**Interviewer:** A tryptophan on a helix stands out at this site. The target is an OTU domain-containing protein from Macrosiphini, possibly just one domain, and the binder is a nanobody.

Target sequence: MPKKSKPLTTPKKLIDVLGDGNCWYRCISLWINGSEEHHELVRLKLYQFFMTDNRVRAYVGDIDSYLDINPLNVIGTWATDVEIFATALMLNTNIYIYSDYHKSWQLFGKNGNYKDGVRVNENCLYMCHINRNHYSVVADVNDK

Starting nanobody: EVQLVESGGGLVQAGGSLRLSCVASGISLSNQPAAWYRQPPGNERDWVATIIGDLTFLADSVKGRFTVSRDNAKNTLYLQMNSLEPEDTATYYCWDTNDDIWGQGTLVTVSS

Predicted complex (target, then binder):
């Protein structure tokens, strides 16, 4: 019988979003709202989450200093690993990102955990990080 | 089989209220995003609201008037619509984002 947990293969089908500094938020909006057009609302919710969540504060330390350098509340500001970490917490979901640079799947866990080289396929958000500068939603993966 | 069934639509005067329900079977709504869309006559479907976990998102056009909620024990998504306007007239659909499954819709007509 096939095992329930299988290695994630490479992305096969991507749903692309506009390639601007908002692409992370466009991908999240596409997943949760069905359209990339509501990305500003996602950014606002994440900003509000940043300002209130104790786990984000523990991870970042001085929130005000972080935001001075990385003003995530400003439209067009690129998401970093910090925003990805916070997004997984805010949405209470695991986020799997395939890096075409590292050729591997990375997990940003809903409990603030991180893993590289993960092998689990589950019902959650799957993303592809392309050329270290763009995010797309993964709709399907190759069979092998 | 995954199925979504909307109910609670009807004819209501402007300024009135309605509560829509979407009962899911074959999936659990508690662990994934669930959304309300609406399709005004002769137009495309427009996003209305999303709930994921305890977090809610509302379209600007309905902020302050609509509320989205979920009852996990009944596997049911709700849309509370207050201060209804004629522009809210549409067929309302619930949508399961992960499975790309839509209900059959429930018609809301708001008269002047």
């Amino acid at each position: 019988m096939p095992k329930k947990s299988k290695p994630l293969t490479t992305p096969k089908k991507l749903i692309d979003v506009l390639g601007d500094g908002n692409c992370w938020y466009r991908c999240i909006s596409l997943w949760i709202n069905g359209s990339e057009e509501h990305h500003e609302l996602v950014r606002l919710k994440l900003y509000q989450f940043f300002m209130t969540d104790n786990r984000v504060r523990a991870y970042v330390g001085d929130i005000d200093s972080y935001l001075d350098i990385n003003p995530l509340n400003v439209i067009g500001t690129w998401a970093t690993d910090v925003e990805i970490f916070a997004t997984a917490l805010m949405l209470n979901t695991n986020i799997y990102i395939y890096s075409d640079y590292h050729k591997s799947w990375q997990l940003f866990g809903k409990n603030g955990n991180y893993k590289d080289g993960v092998r689990v396929n589950e019902n959650c958000l799957y993303m592809c990080h392309i050329n270290r500068n763009h995010y797309s939603v993964v709709a399907d993966v190759n069979d092998k | 089989e995954v199925q979504l069934v909307e109910s609670g639509g009807g004819l209501v005067q402007a300024g009135g209220s309605l509560r829509l329900s979407c009962v899911a079977s074959g999936i659990s709504l508690s662990n994934q995003p669930a959304a309300w869309y609406r399709q005004p006559p002769g137009n495309e479907r427009d996003w209305v609201a999303t709930i994921i976990g305890d977090l809610t998102f509302l379209a600007d056009s309905v902020k302050g008037r609509f509320t989205v909620s979920r009852d996990n024990a009944k596997n049911t998504l709700y849309l509370q619509m207050n201060s209804l306007e004629p522009e809210d007239t549409a067929t309302y659909y619930c949508w399961d984002t992960n499975d790309d499954i839509w209900g059959q819709g429930t018609l809301v007509t708001v008269s002047s």

How do they meet?

**Designer:** Every structure and outcome here is computed rather than measured. Numbering runs sequentially along each chain, not by an antibody scheme. That tryptophan, target Trp31, meets binder Pro33 in CDR1, Ile52 in CDR2 and Asn98 in CDR3. Other CDR2 residues and framework Tyr37 and Trp47 extend the interface.

**Interviewer:** Does p.Thr50Asn in CDR2 improve binding, or is it a liability?

**Designer:** It's a severe predicted liability. Binder Thr50 rests against target Ile32 and hydrogen-bonds to its backbone and to Asn33. The mutant has no reliable modelled placement, so I can only infer that asparagine fits poorly.

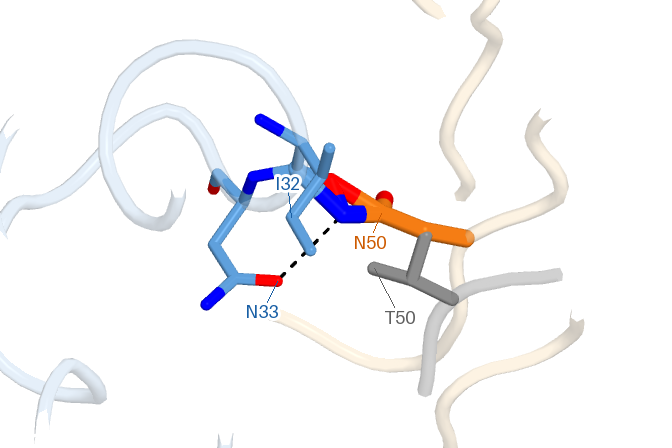
Binder p.Thr50Asn, old side chain gray and new orange, with target Ile32 and Asn33 in blue. In every panel, a dashed line is a polar contact in that particular model; the text follows the consensus of the predictions, so the two can differ.

**Interviewer:** Is p.Leu58Lys in CDR2 harmful or helpful?

**Designer:** Harmful, the prediction suggests, so the starting design remains the incumbent. Either side chain only grazes target Leu41, leaving the decline unexplained by contacts.

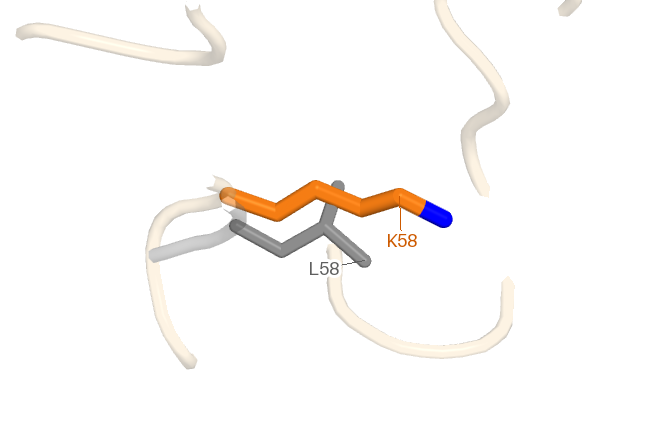
Binder p.Leu58Lys, with no target residue close enough to draw.

**Interviewer:** How's binding affected by p.Leu58Glu?

**Designer:** Positively, as modelled, and this mutant becomes the incumbent. Glutamate also just brushes target Leu41. Given lysine's result, negative charge may suit this position through longer-range electrostatics.

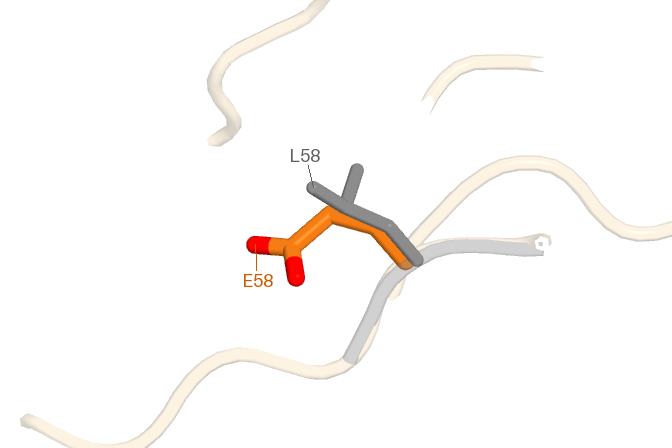
Binder p.Leu58Glu, with no target residue within drawing range.

**Interviewer:** What's the verdict on p.Phe57Tyr in CDR2?

**Designer:** Unfavourable, with much weaker predicted binding. Binder Phe57 nestles among target Ile32, Leu41, Val42 and Lys45. The mutant cannot be placed confidently; perhaps that largely nonpolar pocket cannot accommodate a hydroxyl.

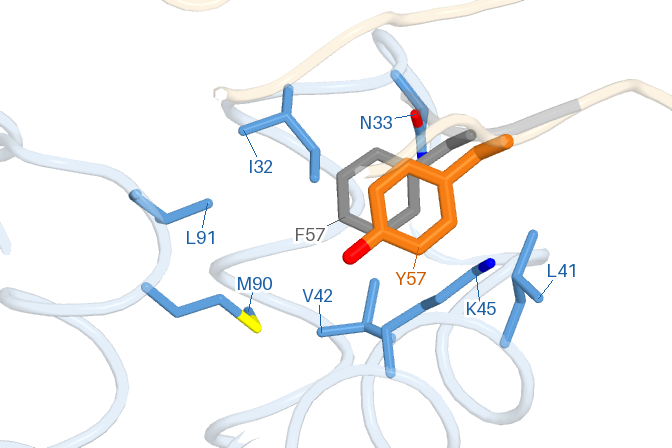
Binder p.Phe57Tyr among target residues including Ile32, Leu41, Val42 and Lys45.

**Interviewer:** Does the p.Glu58Pro mutant lose affinity?

**Designer:** Yes, predicted affinity is lost. Contact with target Leu41 stays marginal and explains little. Removing the charge or constraining the backbone might be responsible.

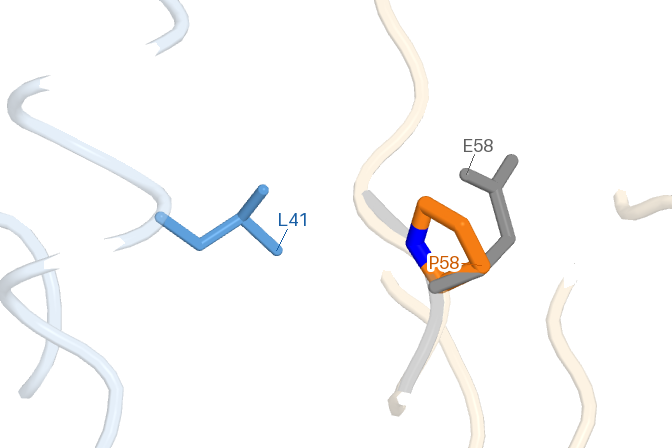
Binder p.Glu58Pro near target Leu41.

**Interviewer:** Does p.Ala34Val in CDR1 improve binding, or is it a liability?

**Designer:** It improves computed binding and joins Glu58 in the incumbent. Neither side chain steadily touches the target, but binder Ile52 gains packing against target Ile32, and binder Asn98 against target Trp31. The bulkier valine may help position the loops.

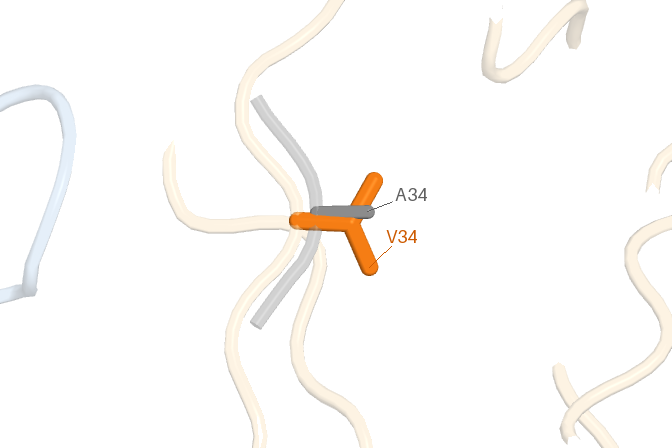
Binder p.Ala34Val, with no target residue near enough to show.

**Interviewer:** Is p.Asn98Leu in CDR3 harmful or helpful?

**Designer:** Helpful, by prediction, and it is carried forward. Asparagine touches target Trp31 and hydrogen-bonds to it and Asn123; leucine instead lies against target Met1, Trp31 and Leu125. Binder Thr97 gains packing with target Ile32, while binder Thr50 loses its contacts there and binder Pro33 leaves Trp31. Covering the nonpolar patch seems to outweigh those losses.

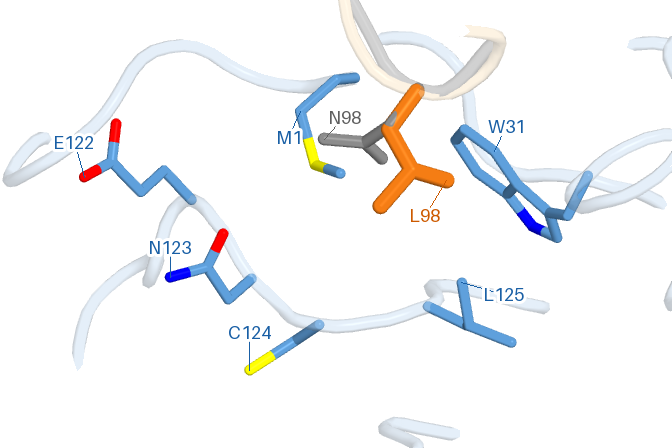
Binder p.Asn98Leu with target Met1, Trp31, Asn123 and Leu125.

**Interviewer:** How's binding affected by p.Leu98Thr?

**Designer:** Negatively, in the model. Threonine keeps target Met1 and hydrogen-bonds to Trp31, but gives up packing against Trp31 and Leu125. The shifts at binder Pro33, Thr50 and Thr97 also reverse. A polar bond looks like poor compensation for leucine's reach.

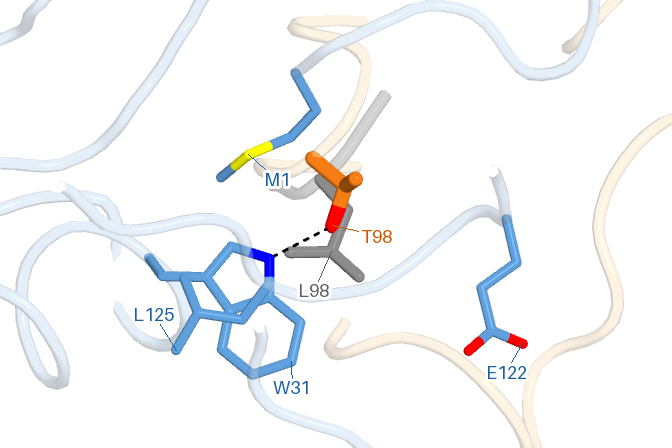
Binder p.Leu98Thr beside target Met1, Trp31 and Leu125.

**Interviewer:** What's the verdict on p.Leu98Val?

**Designer:** Unfavourable, with far weaker binding expected. Of leucine's target partners, valine retains only Trp31, and the same shifts reverse elsewhere. Being nonpolar is apparently insufficient when the side chain is short.

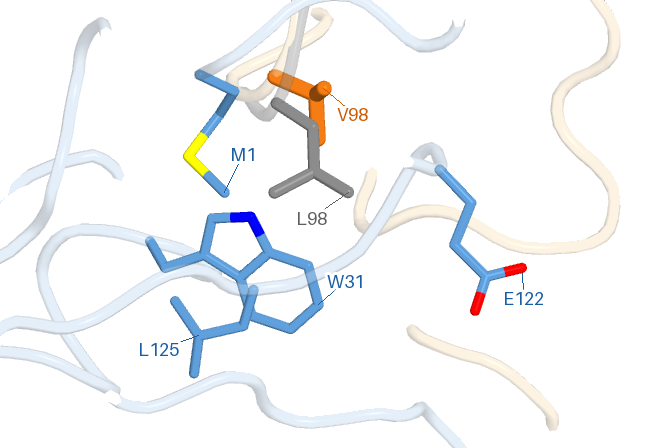
Binder p.Leu98Val beside target Met1, Trp31 and Leu125.

**Interviewer:** Does the CDR1 mutant p.Pro33Lys lose affinity?

**Designer:** Yes, predicted affinity falls sharply. Proline sits against target Ile32; lysine keeps that contact, touches Trp31 and bonds to its backbone. Despite further gains, binder Thr50 and Thr97 lose their hydrogen bonds to target Asn33 and Trp31 respectively, and binder Trp95 leaves target Gly34. Compact, rigid proline may keep its surroundings aligned.

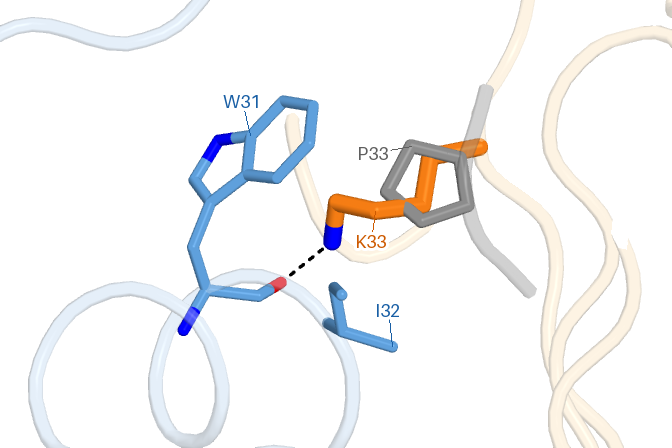
Binder p.Pro33Lys with target Trp31 and Ile32.

**Interviewer:** Does p.Ile52Gln in CDR2 improve binding, or is it a liability?

**Designer:** It's a major liability, as computed. Glutamine keeps isoleucine's contacts with target Ile32 and Leu91, adding Trp31 and a hydrogen bond to Leu91's backbone. However, amid gains elsewhere, binder Thr97 loses target Ile32 and binder Leu98 loses target Leu125. Burying an amide among hydrophobic residues may cost more than new bonds repay.

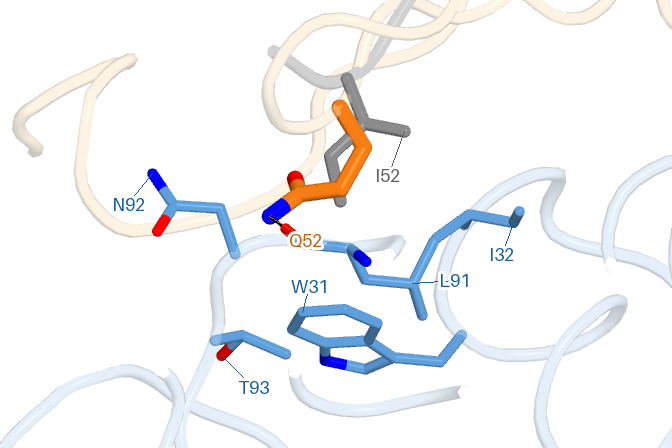
Binder p.Ile52Gln with target Trp31, Ile32 and Leu91.

**Interviewer:** Is p.Phe57Pro harmful or helpful?

**Designer:** Very harmful, the prediction indicates, and no dependable bound arrangement emerges. Proline removes the aromatic ring lying among target Ile32, Leu41, Val42 and Lys45, and may also distort the binder's backbone.

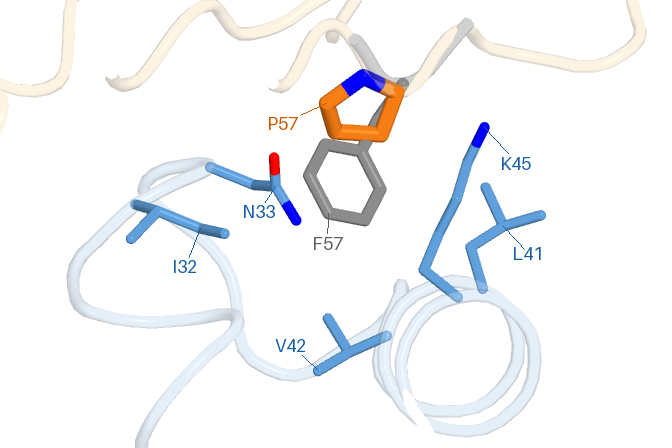
Binder p.Phe57Pro overlaid on the earlier design's pose, with target Ile32, Leu41, Val42 and Lys45.

**Interviewer:** How's binding affected by p.Leu98Tyr?

**Designer:** Negatively, by prediction. Tyrosine keeps target Met1 and Trp31 but exchanges Leu125 for Asn123 and Cys124, while binder Thr50 replaces Thr97 against target Ile32. The large, flat ring seems a poorer match than leucine.

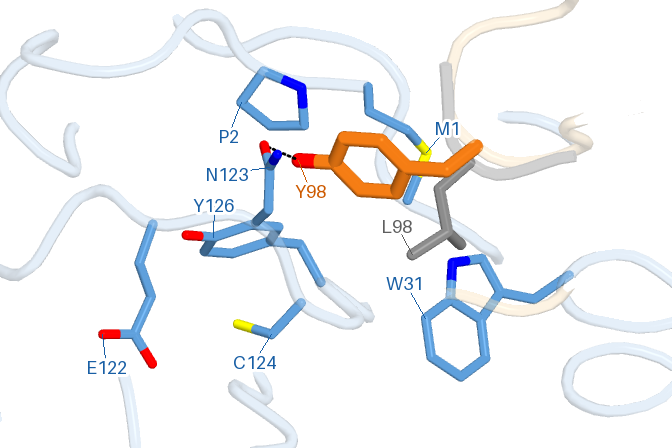
Binder p.Leu98Tyr with target Met1, Trp31, Asn123 and Cys124.

**Interviewer:** What's the verdict on p.Leu98Ile?

**Designer:** Unfavourable, with weaker modelled binding. Isoleucine touches target Trp31 but misses Met1 and Leu125, and binder Thr97 again loses target Ile32. Since these side chains are isomers, the position of the branch probably matters.

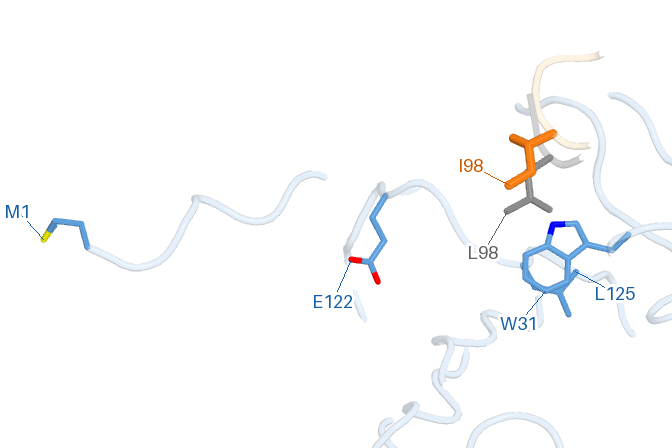
Binder p.Leu98Ile beside target Met1, Trp31 and Leu125.

**Interviewer:** Does the CDR3 mutant p.Thr97Lys lose affinity?

**Designer:** Yes, a large loss is predicted. Threonine hydrogen-bonds to the backbone of target Trp31 and touches Ile32; lysine merely leans on Trp31. Binder Leu98 also loses target Met1 and Leu125, suggesting that the long, charged side chain unsettles the loop.

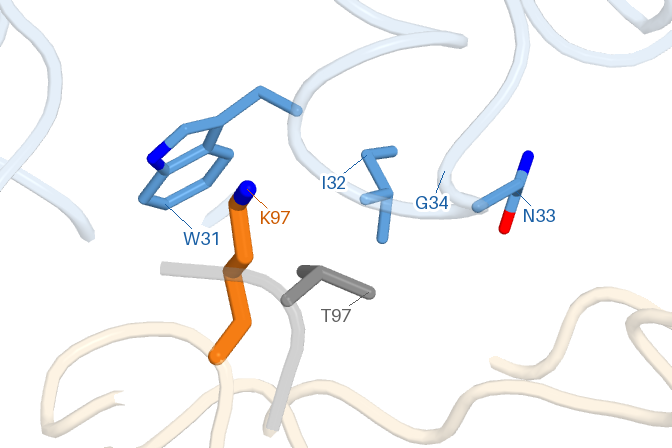
Binder p.Thr97Lys with target Trp31, Ile32, Asn33 and Gly34.

**Interviewer:** Does p.Thr97Ser improve binding, or is it a liability?

**Designer:** It's a predicted liability, though less severe than lysine. Serine preserves the hydrogen bond but loses target Ile32, and binder Leu98 slips off target Leu125. Threonine's methyl group appears to supply useful packing.

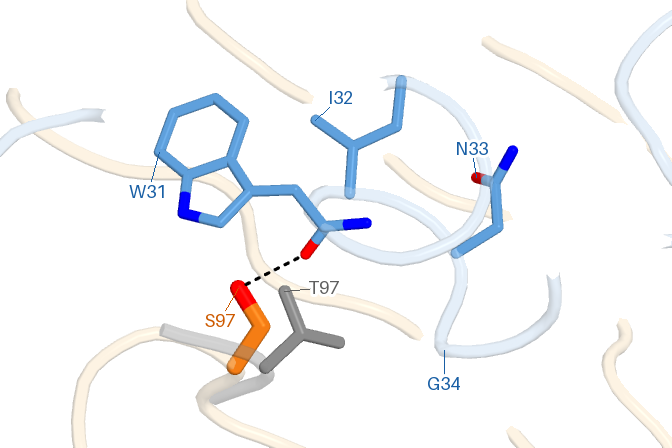
Binder p.Thr97Ser with target Trp31, Ile32, Asn33 and Gly34.

**Interviewer:** Is p.Leu55Arg in CDR2 harmful or helpful?

**Designer:** Strongly harmful, as modelled. Leucine rests against target Met90, whereas the mutant has no trustworthy placement. A bulky, charged group presumably suits that nonpolar contact poorly.

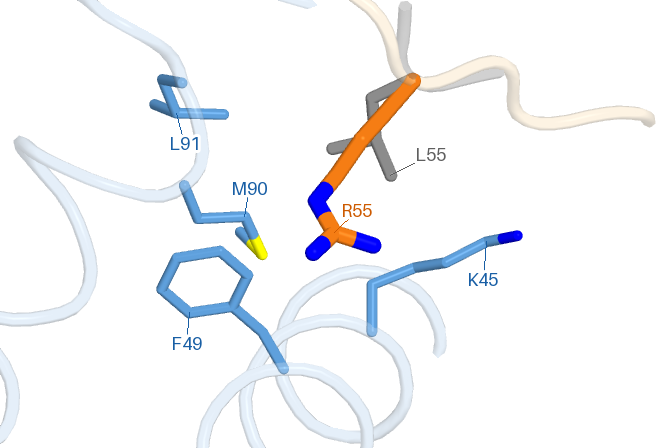
Binder p.Leu55Arg overlaid on the earlier design's pose, with target Lys45, Phe49, Met90 and Leu91.

**Interviewer:** Which design comes out best overall?

**Designer:** The one carrying the substitutions p.Ala34Val/p.Leu58Glu/p.Asn98Leu. It is predicted to bind far better than the starting nanobody, with a confidently modelled interface.

Final sequence: EVQLVESGGGLVQAGGSLRLSCVASGISLSNQPVAWYRQPPGNERDWVATIIGDLTFEADSVKGRFTVSRDNAKNTLYLQMNSLEPEDTATYYCWDTLDDIWGQGTLVTVSS

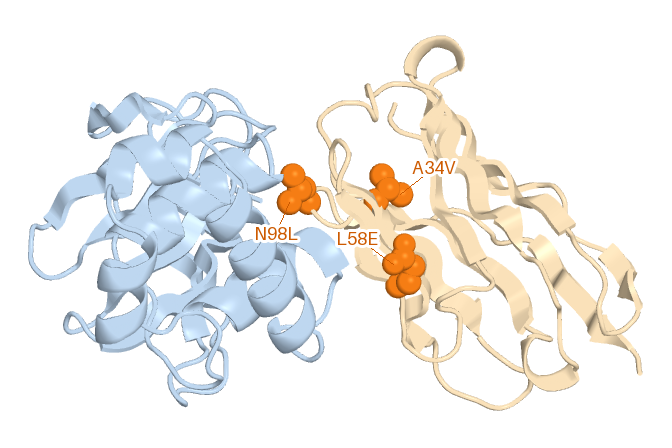
The final complex, target pale blue and binder pale orange, with side chains that differ from the start as orange spheres.

**Interviewer:** What does this target want from a binder?

**Designer:** The predictions favour closely fitted nonpolar side chains: binder Phe57 among target Ile32, Leu41, Val42 and Lys45, binder Ile52 against target Ile32 and Leu91, and binder Leu55 against target Met90. At binder position 98, leucine alone among the residues tried spans target Met1, Trp31 and Leu125.

They also favour threonine at binder positions 50 and 97, hydrogen-bonding to target Asn33 and the Trp31 backbone respectively, with compact Pro33 in CDR1. Binder Val34 and Glu58 seem to help indirectly. Framework Tyr37 and Trp47 contact the target too, but remain untested.

The predictions argue against long polar or charged side chains at binder positions 33, 52, 55 and 97, and against assuming that a conservative substitution is safe at 50, 57, 97 or 98. Here, an added hydrogen bond is not expected to make up for disturbed packing.